The target is the large ribosomal subunit protein bL21c from Pavlovaceae.

Target sequence: MNYAIVEACGKQYWFEPGFFYEVDRLVGTEPGDKISFNKILLVREGETSKLGKPCLKDITVNATVMRHSLDKKVVVFKMRPKKRSRFKTGFRRKITRIHIDSIT

Starting nanobody, numbered sequentially along the chain: QVQLQESGGGLVQPGGSLRLSCAASGSLNDDSYMGWYRQPPGKQREWVATITMEGITFYADSVKGRFAISRDNAKNTVYLQMNDLKPEDTAVYYCNAHQDYTVSWGQGTQVTVSS

Structure prediction before any mutation:
């Protein structure tokens, strides 16, 4: 099993080739863009692994941007007993869906 | 929960072609995707190709230009057309489906490329 632990935008992600992942919004990218992650903390190849100190220098994770979207909406209902109307608030995190093309 | 059944494997000569099928039972949502993986003898399972519900495709470098993934949404079936087969393509081929953070795998179909 091959995978990489990648740091992006203050978060760590477990990436495997052939999978899609939803990450925090990648500002300045458009669907179809090819991107690379260079902050590789760990790579697993079969039974061996390489740990970065702090990062692996010669490893890159390549990905394709699929789309930008909002994460699933969390709806919070606030009820006021003496008012005729409800109001609701929603929060949705900005995300980007990517495909992991390779770990090289 | 999605159940997957691969078919179409077999013995073929170098340069030949095969078409694999993967029938999915159960519901797939719009954010799901399906793919093909293979496990060569004595090696780790490796990614081959991926297709989205919308028909967007991705391929591993080792198969680009020779393999084509496609889908028939009405039949809930994904295909892998394998052309110009080489001995290195010998493997058990697995179909998978990804939905709601869950991966479902088929049982695999053997492809053997030998003269």
């Amino acid at each position: 099993m091959n995978y990489a632990i990648v740091e992006a935008c203050g978060k760590q992600y477990w990436f495997e080739p052939g999978f899609f992942y939803e990450v925090d919004r990648l500002v300045g990218t458009e669907p179809g863009d090819k991107i690379s992650f260079n902050k590789i903390l760990l790579v697993r190849e079969g039974e061996t692994s390489k740990l970065g100190k702090p990062c692996l220098k010669d490893i890159t994770v390549n990905a394709t941007v699929m789309r930008h979207s909002l994460d699933k909406k969390v709806v919070v209902f606030k009820m006021r007993p003496k008012k005729r109307s409800r109001f609701k608030t929603g929060f949705r995190r900005k995300i980007t869906r990517i495909h992991i093309d390779s770990i090289t | 929960q999605v159940q997957l059944q691969e078919s179409g494997g077999g013995l073929v000569q170098p340069g030949g072609s095969l078409r694999l099928s993967c029938a999915a039972s159960g519901s797939l949502n719009d954010d799901s995707y399906m793919g093909w993986y293979r496990q060569p003898p004595g090696k780790q399972r490796e990614w081959v190709a991926t297709i989205t519900m919308e028909g967007i495709t991705f391929y591993a470098d080792s198969v680009k230009g020779r393999f084509a993934i496609s889908r028939d949404n009405a039949k809930n079936t994904v295909y892998l057309q394998m052309n110009d087969l080489k001995p290195e393509d010998t493997a058990v081929y697995y179909c998978n489906a990804h939905q709601d953070y869950t991966v479902s795998w088929g049982q695999g179909t053997q492809v053997t490329v030998s003269s």

All structures and binding outcomes described here come from computation, and none has been measured.

The first candidate carries D31E, Y33F and V103M and is predicted to bind far less well than its parent, the starting nanobody. In the parent's CDR1, Asp31 forms salt bridges with target Arg67 and Arg97, while Tyr33 lies against target Phe19 and Phe20 and hydrogen-bonds to the latter's backbone. Val103 in CDR3 makes no lasting contact. The edits lengthen the acid and remove a hydroxyl, but no reliable pose emerges to show which matters.

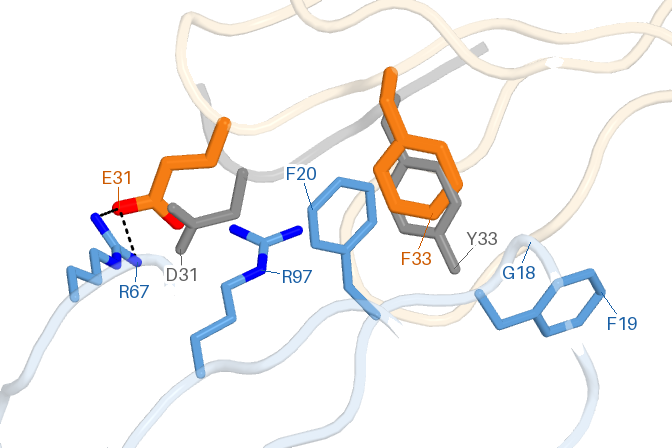
Y33F and D31E near target Phe19, Phe20, Arg67 and Arg97, with old side chains gray, new ones orange and target residues blue. Dashes in these pictures mark polar contacts in a single prediction; the text counts only contacts that most of the models share.

With F58Y, H98G and T102V, the nanobody is expected to bind much less tightly, and its placement becomes uncertain. The parent's Phe58, in CDR2, nestles against target Phe20, Thr64, Met66 and His99. In CDR3, His98 touches target Phe19 and Thr102 has no stable partner. Either the added hydroxyl or the lost histidine ring could be costly.

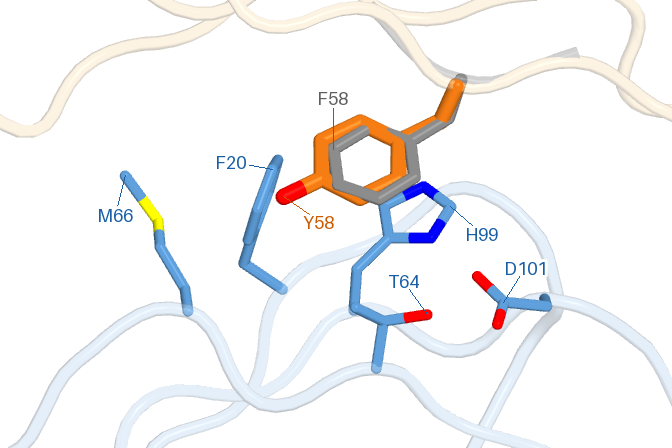
F58Y with target Phe20, Thr64, Met66 and His99.

In the presence of D31Y and F58S, predicted binding falls sharply. No dependable pose remains, plausibly because tyrosine cannot offset the target arginines' charge and serine cannot cover the surface that Phe58 occupies.

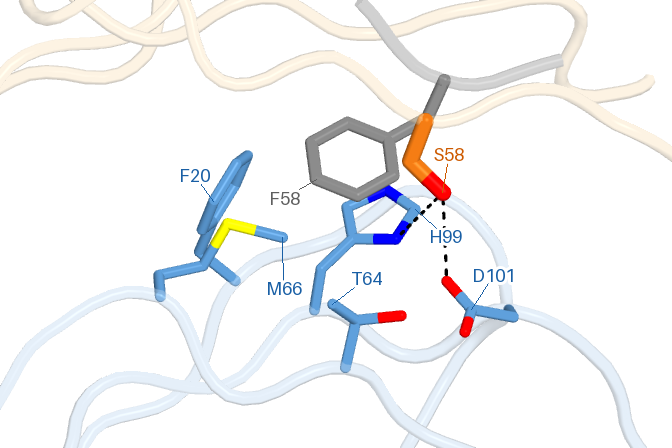
F58S with target Phe20, Thr64, Met66 and His99.

A candidate bearing D31E, F58H and Y101L underperforms the parent in predicted binding. Its His58 retains the phenylalanine's partners, suggesting that another flat ring can fit. However, Glu31 loses the salt bridges and only grazes target Arg97, and Leu101 in CDR3 gives up the tyrosine's faint contact with target Glu22.

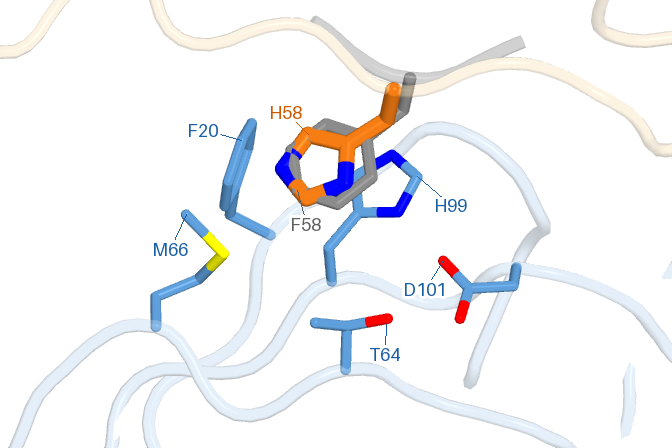
F58H with target Phe20, Thr64, Met66 and His99.

Taken together, S32G, H98K and V103I are expected to tighten binding, and this candidate becomes the parent. Lys98 preserves the histidine's contact with target Phe19, and Ile103 now reaches that ring too. Position 32 in CDR1 makes no steady contact as serine or glycine. The gain comes despite binder Asp31 approaching the like-charged target Glu22, and cannot be assigned to one edit.

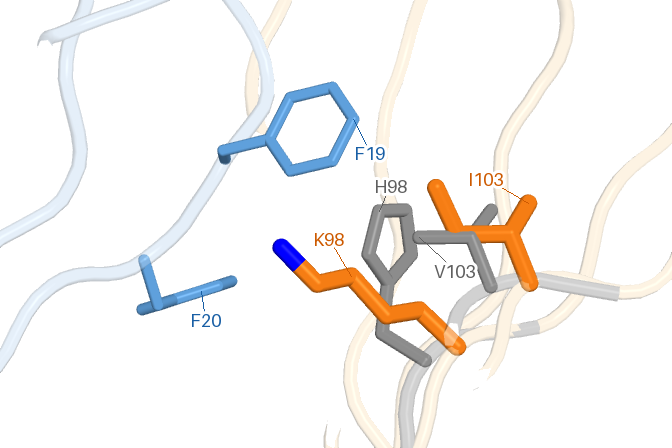
H98K and V103I beside target Phe19 and Phe20.

With Y33L, T52S and F58D, modelled binding is greatly diminished and no convincing pose forms. The parent's Tyr33, Thr52 (CDR2) and Phe58 all lie against target Phe20. Removing both rings and a methyl group, while introducing a charge, probably leaves this hydrophobic patch poorly covered.

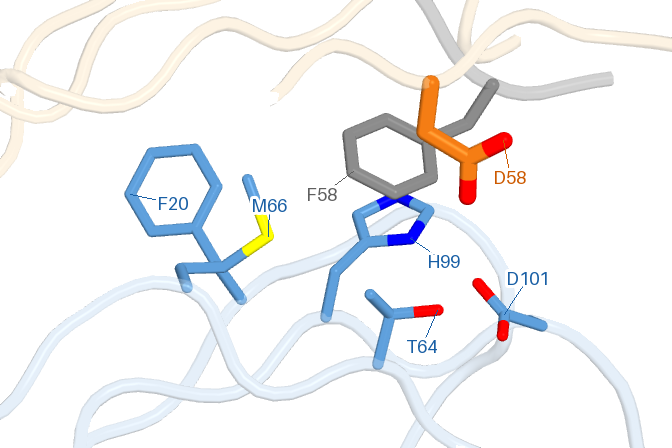
F58D with target Phe20, Thr64, Met66 and His99.

The candidate with T50Y and T52A is predicted to fall far short of the parent and cannot be placed reliably. In CDR2, Thr50 hydrogen-bonds to the backbone of target Gly18, and Thr52 rests on target Phe20. Tyrosine may be too large for the first role and alanine too small for the second.

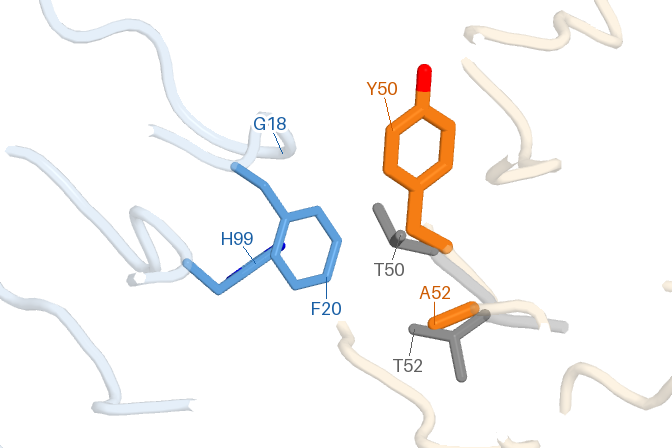
T50Y and T52A laid onto the earlier design's pose, near target Gly18, Phe20 and His99.

Taken alone, the reversion I103V is expected to bind more tightly, and it is carried forward. Valine keeps the isoleucine's contact with target Phe19. Elsewhere, binder Thr50 gains packing and a hydrogen bond with target His99, and framework Tyr37 meets target Met1. The smaller side chain may let the nanobody settle better, which suggests that the earlier gain came from S32G, H98K or both.

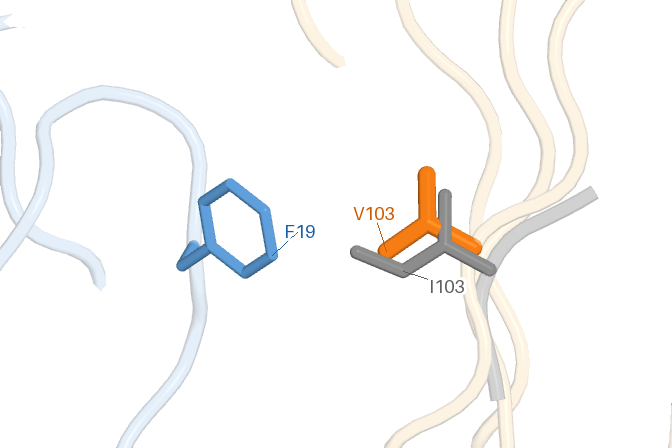
I103V beside target Phe19.

When D31Y, T50V and V103L are combined, predicted binding drops steeply, leaving no trustworthy pose. The edits remove the charge that pairs with target Arg67 and Arg97, take away the hydroxyl available to target His99, and add bulk beside target Phe19. Any of these could contribute.

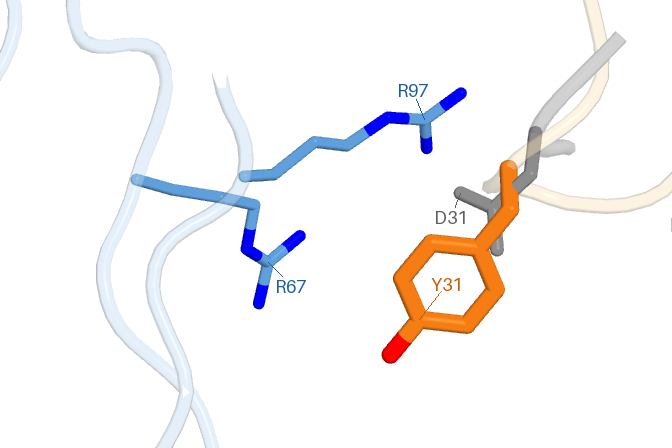
D31Y beside target Arg67 and Arg97.

A candidate carrying D31E, Y33W and I56L is modelled to bind far less well than the parent. Trp33 still covers target Phe19 and Phe20 but loses the tyrosine's hydrogen bond. Glu31 forfeits the salt bridges and merely brushes target Arg97, while Leu56 in CDR2 scarcely reaches target Met66, against which isoleucine packs. New contacts from binder Tyr37 to the target's Pro17 backbone and from Thr50 to target Phe20 do not compensate.

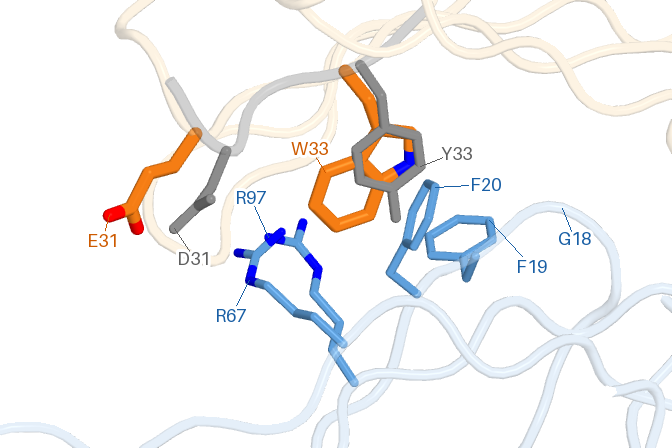
Y33W and D31E near target Phe19, Phe20, Arg67 and Arg97.

Together, T50S, I56G and F58G are expected to weaken binding severely, and the pose becomes unreliable. Serine keeps a hydroxyl, but the edits strip away the CDR2 carbon atoms that meet target Phe20, Thr64, Met66 and His99. The glycines may also loosen the local backbone.

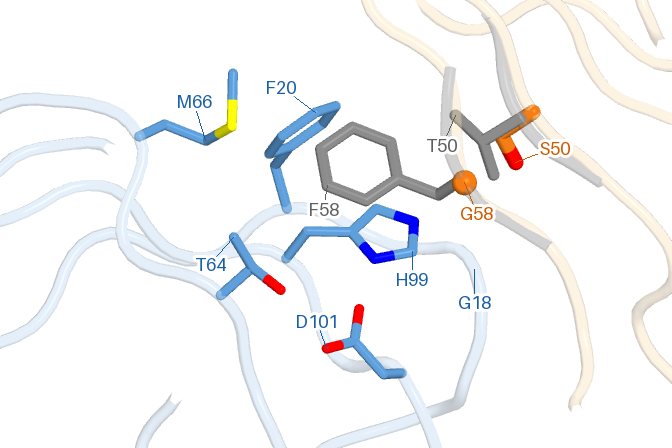
F58G and T50S laid onto the earlier design's pose, near target Phe20, Thr64, Met66 and His99.

With D31E alone, predicted binding appears essentially unaffected, and the parent is retained. Glutamate keeps both salt bridges and the backbone hydrogen bond to target Arg97, though not the aspartate's packing against it. Either acid can evidently serve, so the earlier losses involving D31E probably depend on the accompanying edits.

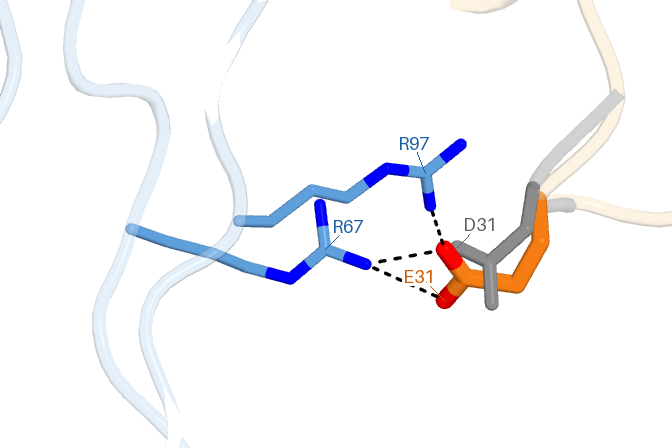
D31E beside target Arg67 and Arg97.

The single edit T50Y substantially underperforms the parent in predicted binding, with no credible pose. Threonine fits against target His99 and hydrogen-bonds to it. Although tyrosine also has a hydroxyl, its ring probably crowds this site, which could suffice to explain the loss seen alongside T52A.

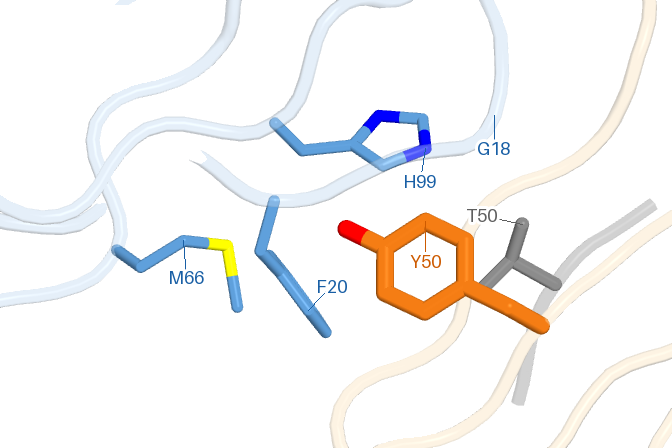
T50Y near target Gly18, Phe20 and His99.

The pair N29D and Y33R is expected to bind more tightly, giving a new parent. Arg33 keeps the packing on target Phe19 and Phe20 but hydrogen-bonds to the backbone of target Gly18 instead of Phe20. Arginine's flat, charged tip suits both aromatic rings and backbone carbonyls. Binder Tyr37 gains contacts with target Pro17 and Phe19, and Thr50 with target Phe20. Meanwhile, Asp31 retains only its salt bridges and Ile56 leaves target Met66. Position 29 in CDR1 has no steady contact before or after, though an indirect contribution remains possible.

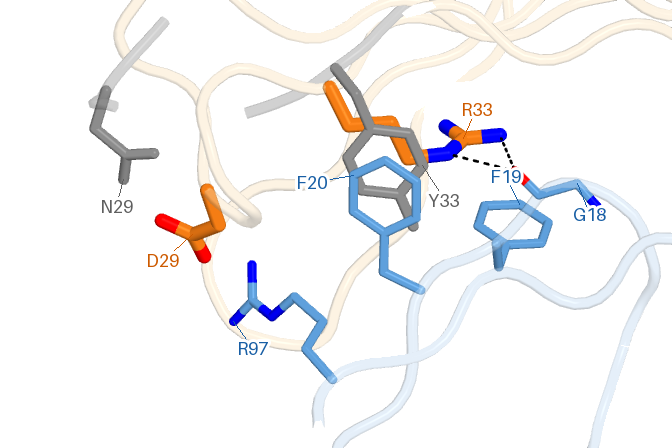
Y33R and N29D near target Gly18, Phe19, Phe20 and Arg97.

With D31Y by itself, modelled binding is sharply diminished and no reliable pose is found. The parent's aspartate pairs with target Arg67 and Arg97, which neutral tyrosine cannot do. Since glutamate is tolerated, the likely requirement is negative charge, although the ring's bulk may also hurt.

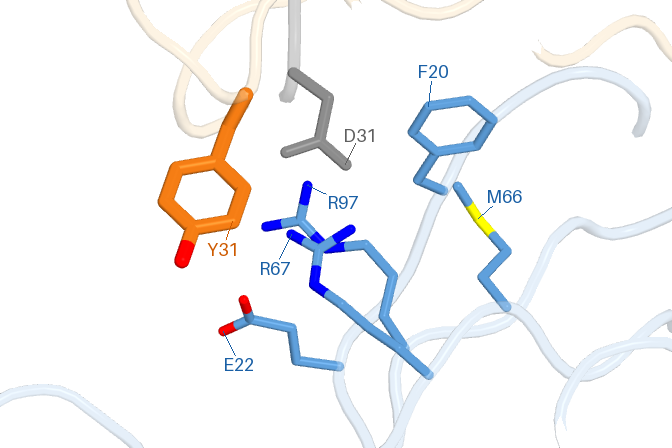
D31Y laid onto the earlier design's pose, near target Arg67 and Arg97.

A candidate with R33Y, I56F and Q99E is predicted to bind less well than the parent. Tyr33 returns the hydrogen bond from target Gly18 to Phe20, Phe56 reaches target Met66, and position 99 in CDR3 remains without a steady partner. Binder Lys98 regains target Phe19, and Asp31 trades its salt bridge to target Arg97 for a backbone hydrogen bond. The Tyr37 bond to target Pro17 and the Thr50 packing on target Phe20 disappear. This partial reversal is consistent with a benefit from Arg33, without isolating it.

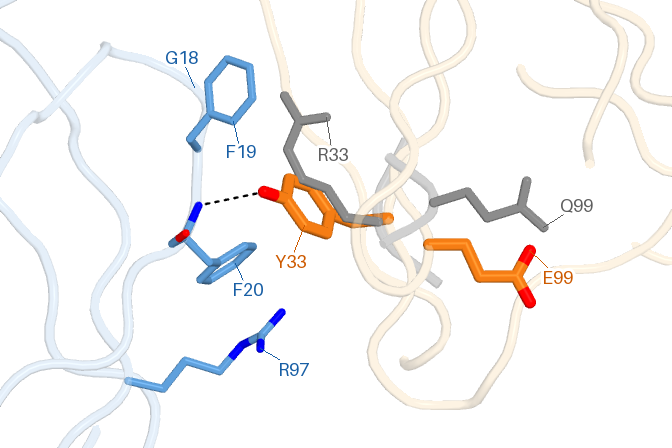
R33Y and Q99E near target Gly18, Phe19, Phe20 and Arg97.

The best design overall carries N29D, S32G, Y33R and H98K. It has a confidently modelled interface and is predicted to bind far better than the starting nanobody.

Final sequence: QVQLQESGGGLVQPGGSLRLSCAASGSLDDDGRMGWYRQPPGKQREWVATITMEGITFYADSVKGRFAISRDNAKNTVYLQMNDLKPEDTAVYYCNAKQDYTVSWGQGTQVTVSS

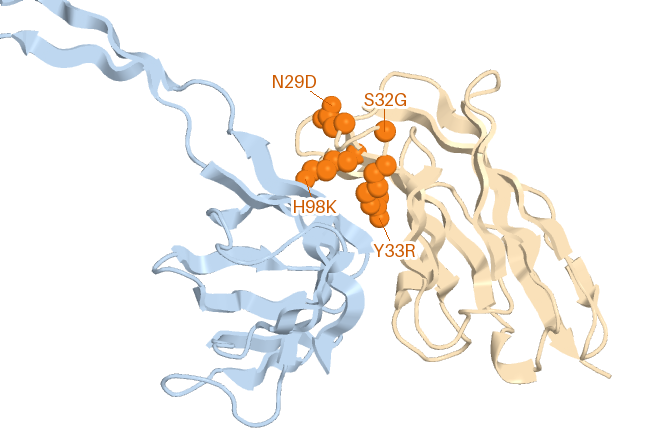
The final complex, with the target pale blue, the binder pale orange and side chains that differ from the start as orange spheres.

For this target, the predictions favor a binder that covers Phe19 and Phe20 while supplying an acid to Arg67 and Arg97. Binder position 31 provides that acid, as aspartate or glutamate. Position 33 benefits from a side chain that both packs and hydrogen-bonds to the target backbone, with arginine present in the best design. Position 50 suits a compact, polar threonine near target Gly18 and His99, supported by Thr52 against target Phe20. Phenylalanine at 58 spans target Phe20, Thr64, Met66 and His99, and valine is preferred over isoleucine at 103, beside target Phe19. Framework Tyr37 and Trp47, never edited, add aromatic contacts along the target's Pro17 to Phe19 stretch. The predictions argue most clearly against tyrosine at 31 or 50. They also disfavor small or charged replacements for Phe58, although these are tested only in combination with other edits.